Side chains at the interface of a minibinder and an Apple domain protein

The starting design was a 63-residue minibinder modelled against an Apple domain-containing protein from Didymodactylos carnosus. All structures and outcomes described here were computed rather than measured.

Target: MKTVRYSMMSQYFLRWLLFIDLVCSQFQSRIHVGDFGTSFAPADPIELINTISVSSQIRCAQTCNVNPLCRTFDYDTLSKRCRLFEGEIATGQVNRSAAIPPTSRVSSIAYTQQLYLAYNQTCDQCQVNRYLLCINNTCQCPPHTYWNGHMCLNEGYNGSLCQNDEWCRNDKNLTCSSSHLCGECIH

Starting design: VEVEVEEDDEEEDDDDGITITDMTIYFYFPDGSVLVVRIHSIVKSSSDGRELTIRMTITATLQ

Modelled complex:
């Protein structure tokens, strides 16, 4: 039995869960399992959702898969450490230094545009879905992601390219400037 | 919010690379309510261990 500390991200995940009343969802995900001796460095430390202890990589994968914010995780088979991250693997770095335990592996959930075909449809179209959430009776991007016309992508940080405010981490108080870069709102 | 993970049954068929697992996650809110998330997974591992396919059935209940 393991206790996980509350994090800022869990407010959005908890809102999603709180609106689930007797929900039964079924879906399939594909996960790429990386090399031994790797760990994940997210683009920003706030992207670490949780650090938990689980008995296997499959259990770590389950925990990430049930959380719509989780896109990357690493698992150490020796220490049983499972770390869950918001960012897509390509948005961060996969570390391979000698300090990384040889039993640690970075893994990621595979994305394709076909997973997002229900975007902006009625919620009956995203029932089997960790990729889209039902908001106001329509299928929308989860928190900390935005719709780019094809899929939900991670919101950007200070200095990231943007077309509108929704491309920027609103939970970091960032908006899109006239030069198309995410930055803090100035008062 | 405190989170508790309970690892339930696991059945593994090494010949097929298929694992069937059950897990329960408990979310304890400050107002005393508890969200119970039950997860049943069928996981297929590729022969080289580089790809997992997970089919999940998730049931969430607020207590």
């Amino acid at each position: 039995m393991k206790t996980v500390r509350y994090s800022m991200m869990s407010q959005y995940f908890l809102r999603w869960l709180l609106f689930i009343d007797l929900v039964c969802s079924q879906f399939q995900s594909r996960i790429h399992v990386g090399d031994f001796g790797t760990s994940f460095a997210p683009a920003d430390p706030i992207e670490l959702i949780n650090t938990i202890s689980v008995s296997s990589q499959i259990r770590c994968a389950q925990t990430c898969n049930v959380n719509p914010l989780c896109r990357t995780f690493d698992y150490d088979t020796l220490s049983k450490r499972c770390r869950l991250f918001e960012g897509e693997i390509a948005t961060g770095q996969v570390n391979r230094s000698a300090a990384i335990p040889p039993t640690s592996r970075v893994s990621s959930i595979a994305y394709t545009q076909q997973l997002y075909l229900a975007y902006n449809q009625t919620c009956d179209q995203c029932q089997v879905n960790r990729y889209l959430l039902c908001i106001n009776n329509t299928c929308q991007c989860p928190p900390h992601t935005y719709w780019n016309g094809h899929m939900c992508l991670n919101e950007g940080y200070n200095g990231s390219l943007c077309q509108n405010d929704e491309w920027c981490r609103n939970d970091k108080n960032l908006t899109c400037s006239s030069s198309h870069l995410c930055g803090e709102c100035i008062h | 919010v405190e989170v508790e993970v309970e690892e339930d049954d696991e059945e593994e068929d090494d010949d097929d690379g298929i694992t069937i697992t059950d897990m329960t996650i408990y979310f304890y809110f400050p107002d005393g309510s508890v969200l119970v998330v039950r997860i049943h997974s069928i996981v297929k591992s590729s022969s080289d261990g580089r790809e997992l396919t997970i089919r999940m059935t998730i049931t969430a209940t607020l207590q």

The binder lay against the target with four strands. Its first paired with the target's N-terminal strand and brought acidic side chains to target R59. Its fourth ran along the target from L22 to V33, joined by backbone hydrogen bonds. The middle strands rested against two target helices, one bearing F13, L14 and L17, the other I58, Q62 and V66. Every replacement below was made in the binder and compared with the current lead, initially this design.

Benchmarked against the starting design, the variant with R50->I, I54->Y and A60->P ranked far lower for predicted binding. The binder shifted: the backbone at position 54 paired with target F27 instead of S29, and position 50 with I31 instead of V33. The salt bridge from binder R50 to target D35 disappeared, as did the contacts of position 60. The fourth strand had slipped out of register, though no single replacement could be blamed.

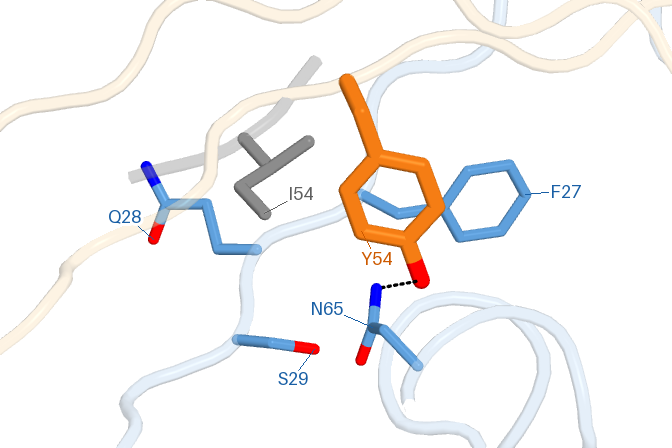
I54->Y near target F27, Q28, S29 and N65, with the old binder overlaid on the new pose, the old side chain gray, the new one orange and target residues blue. Here and below, any dashes link polar atoms that lie close in one sampled model; the discussion ignores those that don't recur across predictions.

Binding was evaluated for V1->G, which neither helped nor hurt in the prediction. Valine had rested against target L14, whereas glycine only grazed target M8. That hydrophobic contact at the tip of the chain apparently contributed little.

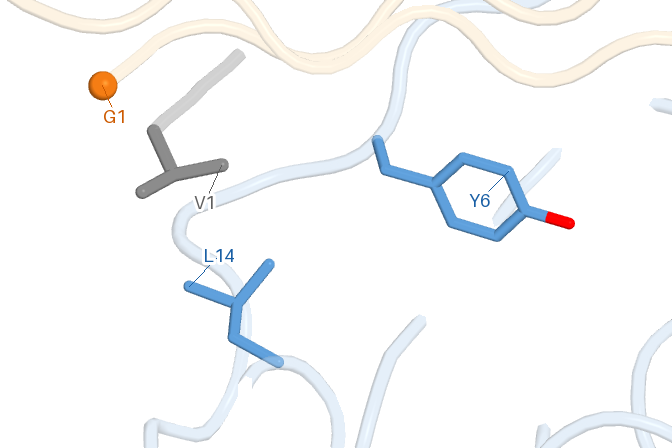
V1->G with target Y6 and L14.

Assessed together, F27->K, A60->S and L62->G gave a binder predicted to perform like the current lead. Lysine gave up the phenylalanine's contacts with target F13, L14 and L17. Serine left target I20 and bonded through its backbone to V23 instead of L22, while position 62 stayed peripheral. Either this hydrophobic patch was dispensable or the changes offset one another.

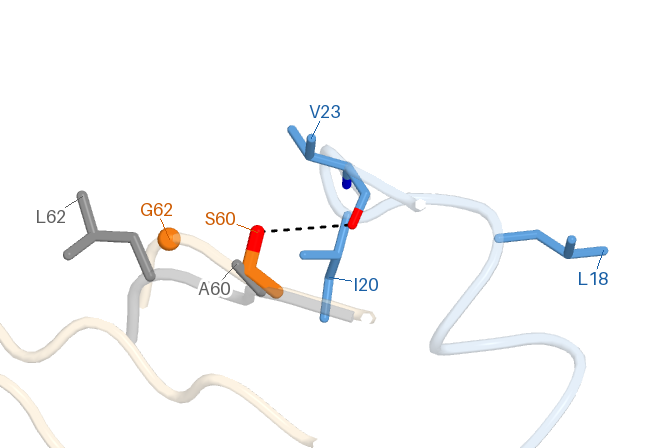
A60->S and L62->G with target L18, I20 and V23.

With L52->A, the binder was expected to bind the target less avidly. The backbone bond to target I31 survived, but alanine was too short to reach V33 as leucine had. Binder E51 also lost its salt bridge to target R30. Backbone pairing here seemed to benefit from nonpolar cover.

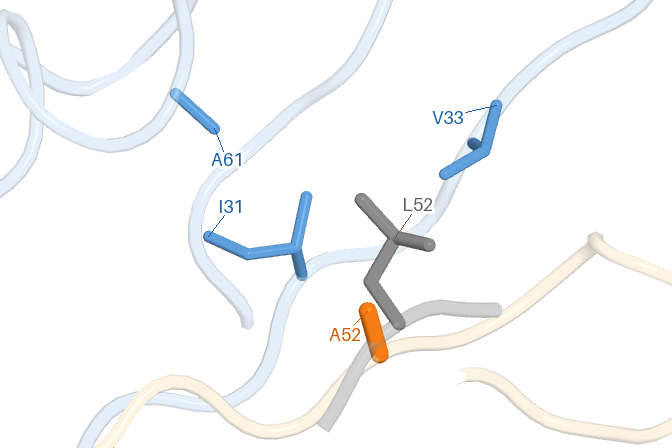
L52->A with target I31, V33 and A61.

With I54->D in place, predicted binding was about the same as for the current lead. Aspartate kept the backbone bond to target S29 and traded contact with I31 and A61 for a hydrogen bond to N65. Binder L52 now touched target I31, perhaps compensating. The bridge from binder E51 to target R30 vanished again, so its loss alone probably did not explain the previous result.

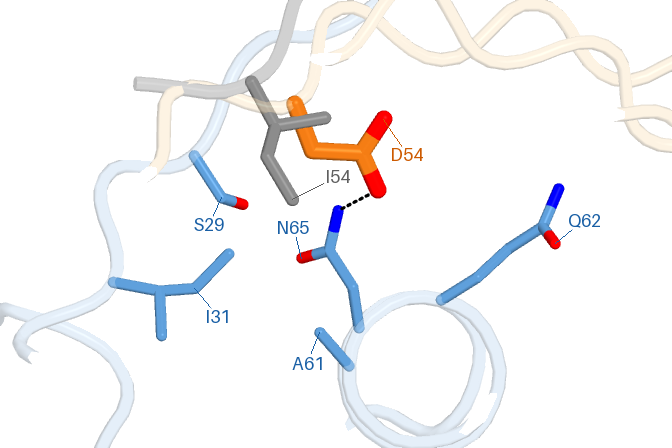
I54->D with target S29, I31, A61, Q62 and N65.

The binder with I54->M matched the current lead in the prediction. Methionine retained the isoleucine's contacts and also reached target Q62 and N65. Touching more of the target brought no gain at this position, which accepted both charged and nonpolar side chains.

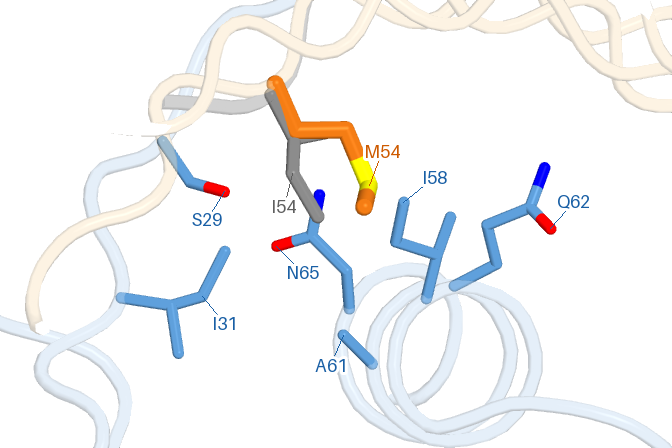
I54->M with target S29, I31, I58, A61, Q62 and N65.

Set against the current lead, the variant with G49->W, R55->L and T59->V ranked far lower for predicted binding. The binder adopted a different pose. Arginine had touched target Q26 and hydrogen-bonded to Q28, but neither leucine nor the new tryptophan found a lasting partner, and valine lay against target L18. With the whole arrangement altered, the effects could not be separated.

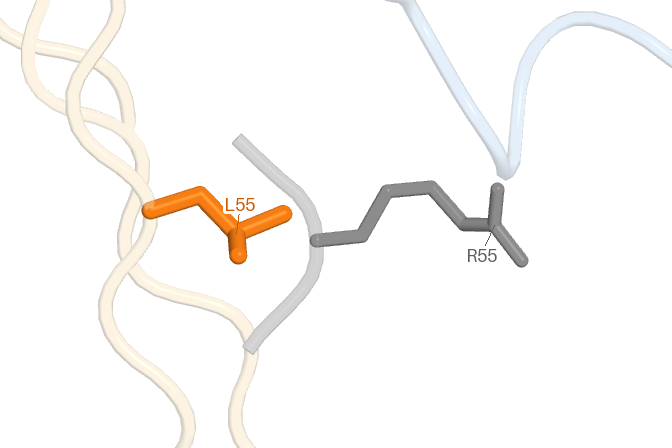
R55->L, with the old binder overlaid on the new pose and no target residue near enough to draw.

Binding was evaluated for V5->Q, T21->L and R50->S, which together helped in the prediction. Valine had offered only a backbone bond to target K2, whereas glutamine hydrogen-bonded to target Y6 and T63. Leucine exchanged the threonine's hydrogen bond to target Q62 for close contact with I58, R59 and Q62. Serine kept the backbone bond to target V33, shedding both the salt bridge to D35 and a likely repulsion from R105. Any of these could have contributed, and the variant became the current lead.

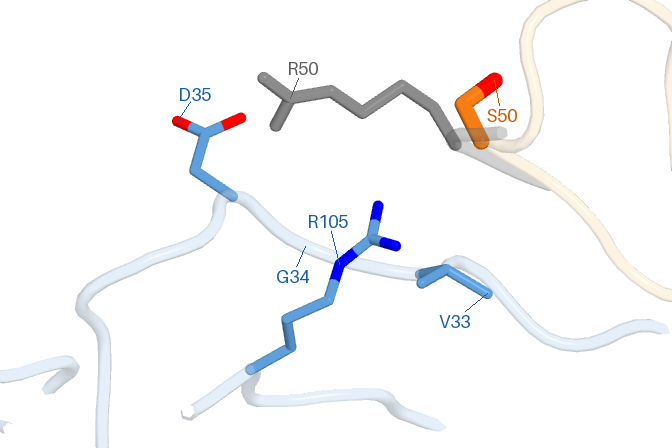
R50->S with target V33, G34, D35 and R105.

When I58->L was assessed, the binder was predicted to outperform the current lead. Both isomers sat against target W16, I20, F27 and V66 and kept a backbone bond to S25, so the local contacts did not explain the gain. Leucine, which branches farther from the backbone, may have fitted the hydrophobic site better. Elsewhere, binder V1 gained a backbone bond to target M8, and binder E2 a hydrogen bond to target S7. This replacement was carried forward too.

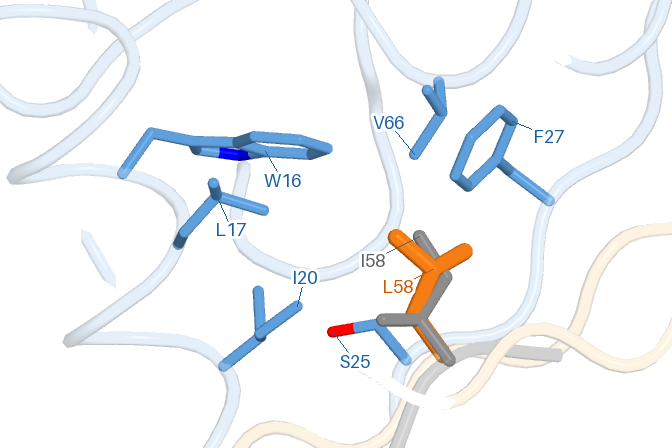
I58->L with target W16, L17, I20, S25, F27 and V66.

With E10->A, I25->R and A60->P, the binder was expected to bind far less avidly. Alanine removed a salt bridge to target R59. Arginine gained a hydrogen bond to target Y6 and lay against V66, while proline pressed against target D21, L22 and V23, where alanine had made only glancing contacts. Binder L35 lost touch with target L17 and L18. The lost charge, the bulky arginine and the rigid proline were all plausible causes.

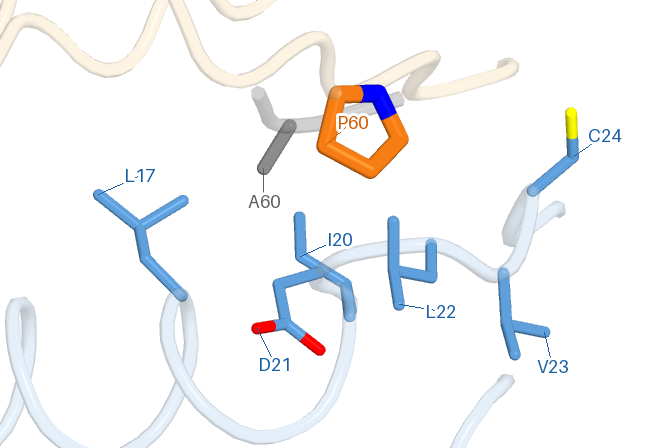
A60->P with target L17, I20, D21, L22, V23 and C24.

With M56->Q in place, predicted binding was weaker than for the current lead. Methionine had nestled among target F27, Q62, N65 and V66. Glutamine kept the backbone pairing and added hydrogen bonds to target N65 and the backbone of Q62 and V66, but lost the snug nonpolar contact with F27 and V66. A buried amide must shed its water, and the new bonds may not have repaid that cost.

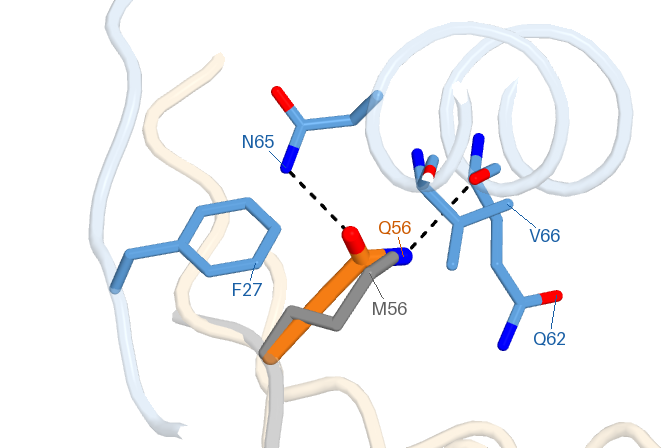
M56->Q with target F27, Q62, N65 and V66.

The binder with E6->V, D22->P and A60->P fell far short of the current lead in the prediction. Valine kept contact with target M1 and added T3, position 22 retained its backbone bond to target R59, and position 60 remained marginal. These small changes did not explain the drop. Proline lacks a backbone NH and restricts the chain's shape, so the binder's strands may have been strained.

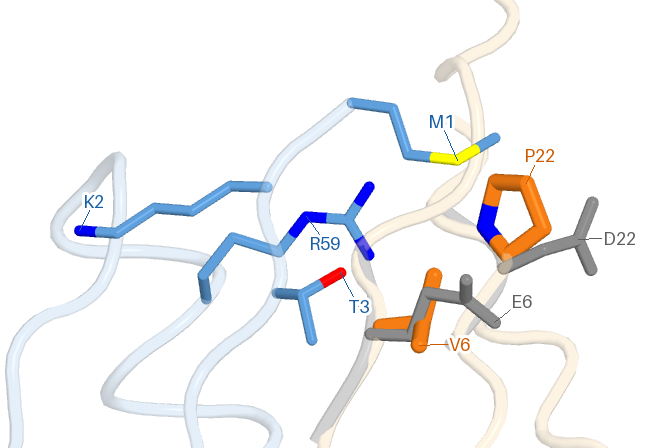
E6->V and D22->P with target M1, K2, T3 and R59.

Benchmarked against the current lead, the D8->L variant ranked lower for predicted binding. Leucine preserved the backbone bond to target R59 and added contact with target M1. However, the binder's first three residues lost contacts with target S7 and M8. That loosening, or the removal of a negative charge near an arginine, may have outweighed the new contact.

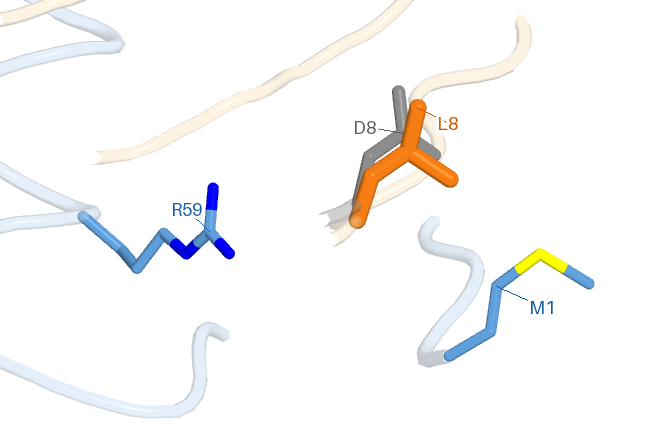
D8->L with target M1 and R59.

Binding was evaluated for T61->E, which made no appreciable difference in the prediction. Threonine had only brushed target D21, and glutamate made no lasting contact. The added charge probably stayed in solvent.

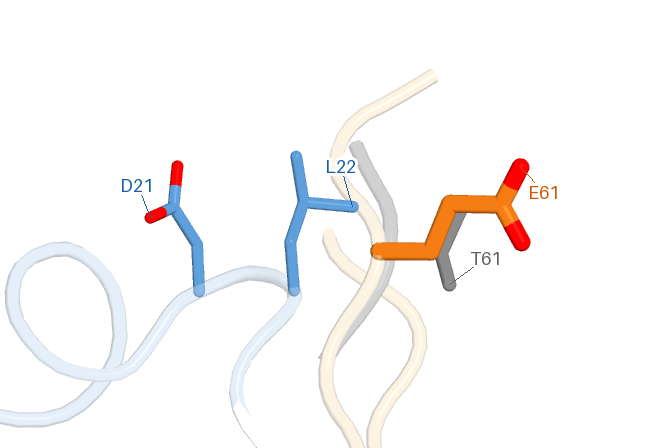
T61->E with target D21 and L22.

Assessed with G17->N, the binder was predicted to perform like the current lead. Neither residue engaged the target. Binder F29 lost contact with target L14 at no evident cost, again suggesting that this patch mattered little.

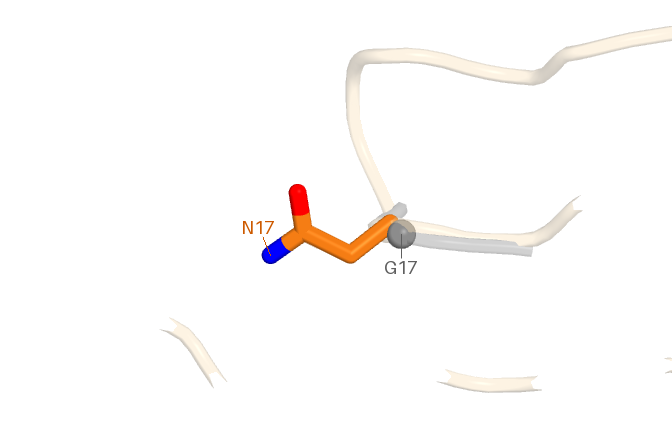
G17->N, with no target residue near enough to draw.

With D22->P, T53->I and M56->Q, the binder was expected to bind far less avidly. Proline kept the backbone bond to target R59, and isoleucine extended the threonine's contact with target Q28 to R30. Glutamine hydrogen-bonded to target N65 but lost the methionine's contacts with Q62 and V66. The binder's first strand also lost bonds to target Y6, S7 and M8. M56->Q had been unfavorable alone, and the larger drop suggested an additional cost from the other replacements.

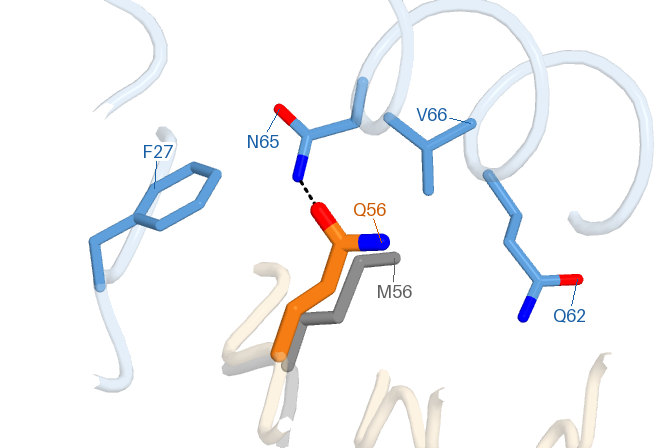
M56->Q with target F27, Q62, N65 and V66.

With Q5->V in place, predicted binding was far weaker than for the current lead. Valine still touched target V4 and Y6, but the hydrogen bonds to Y6 and T63 and the backbone bond to V4 were gone. The binder's N-terminus also lost contacts with target S7 and M8. This reversal isolated one of the earlier combined replacements, and suggested that glutamine secured the first strand by linking a target strand to a target helix.

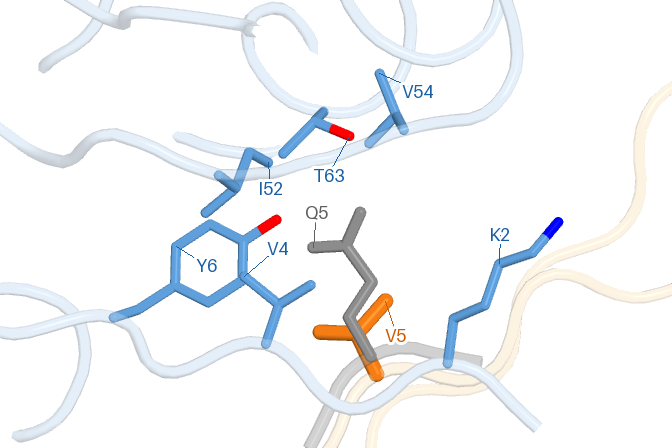
Q5->V with target K2, V4, Y6, I52, V54 and T63.

The best design overall carried V5->Q, T21->L, R50->S and I58->L. Its predicted binding ranked far above that of the start, and its interface was modelled with confidence.

Final design: VEVEQEEDDEEEDDDDGITILDMTIYFYFPDGSVLVVRIHSIVKSSSDGSELTIRMTLTATLQ

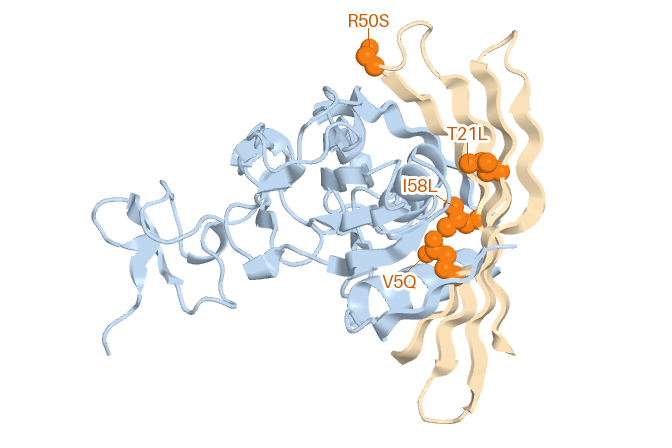
The whole final complex, with the target pale blue, the binder pale orange and the side chains that differ from the start as orange spheres.

The predictions favored a binder that paired backbone to backbone with two target strands and anchored each pairing with suitable side chains. On the binder's first strand, they favored glutamine at position 5, bonding to target Y6 and T63, and aspartate over leucine at position 8, near target R59. On the fourth, they favored nonpolar side chains: leucine at 52 against target V33, methionine at 56 against target F27 and V66, and leucine at 58 among target W16, I20, F27 and V66. Binder L21 and S50 belonged to the best design but were never tested alone, while positions 1, 17, 54 and 61 tolerated the single replacements tried.

The predictions argued against shortening binder L52, making M56 polar, or putting a nonpolar side chain at position 5 or 8. Proline at 22 or 60 was best avoided too, since every variant containing it fared far worse, although always alongside other changes. Combinations that displaced the binder were also strongly disfavored, and added contacts seemed worthwhile only when they suited the local chemistry and left the strand pairing intact.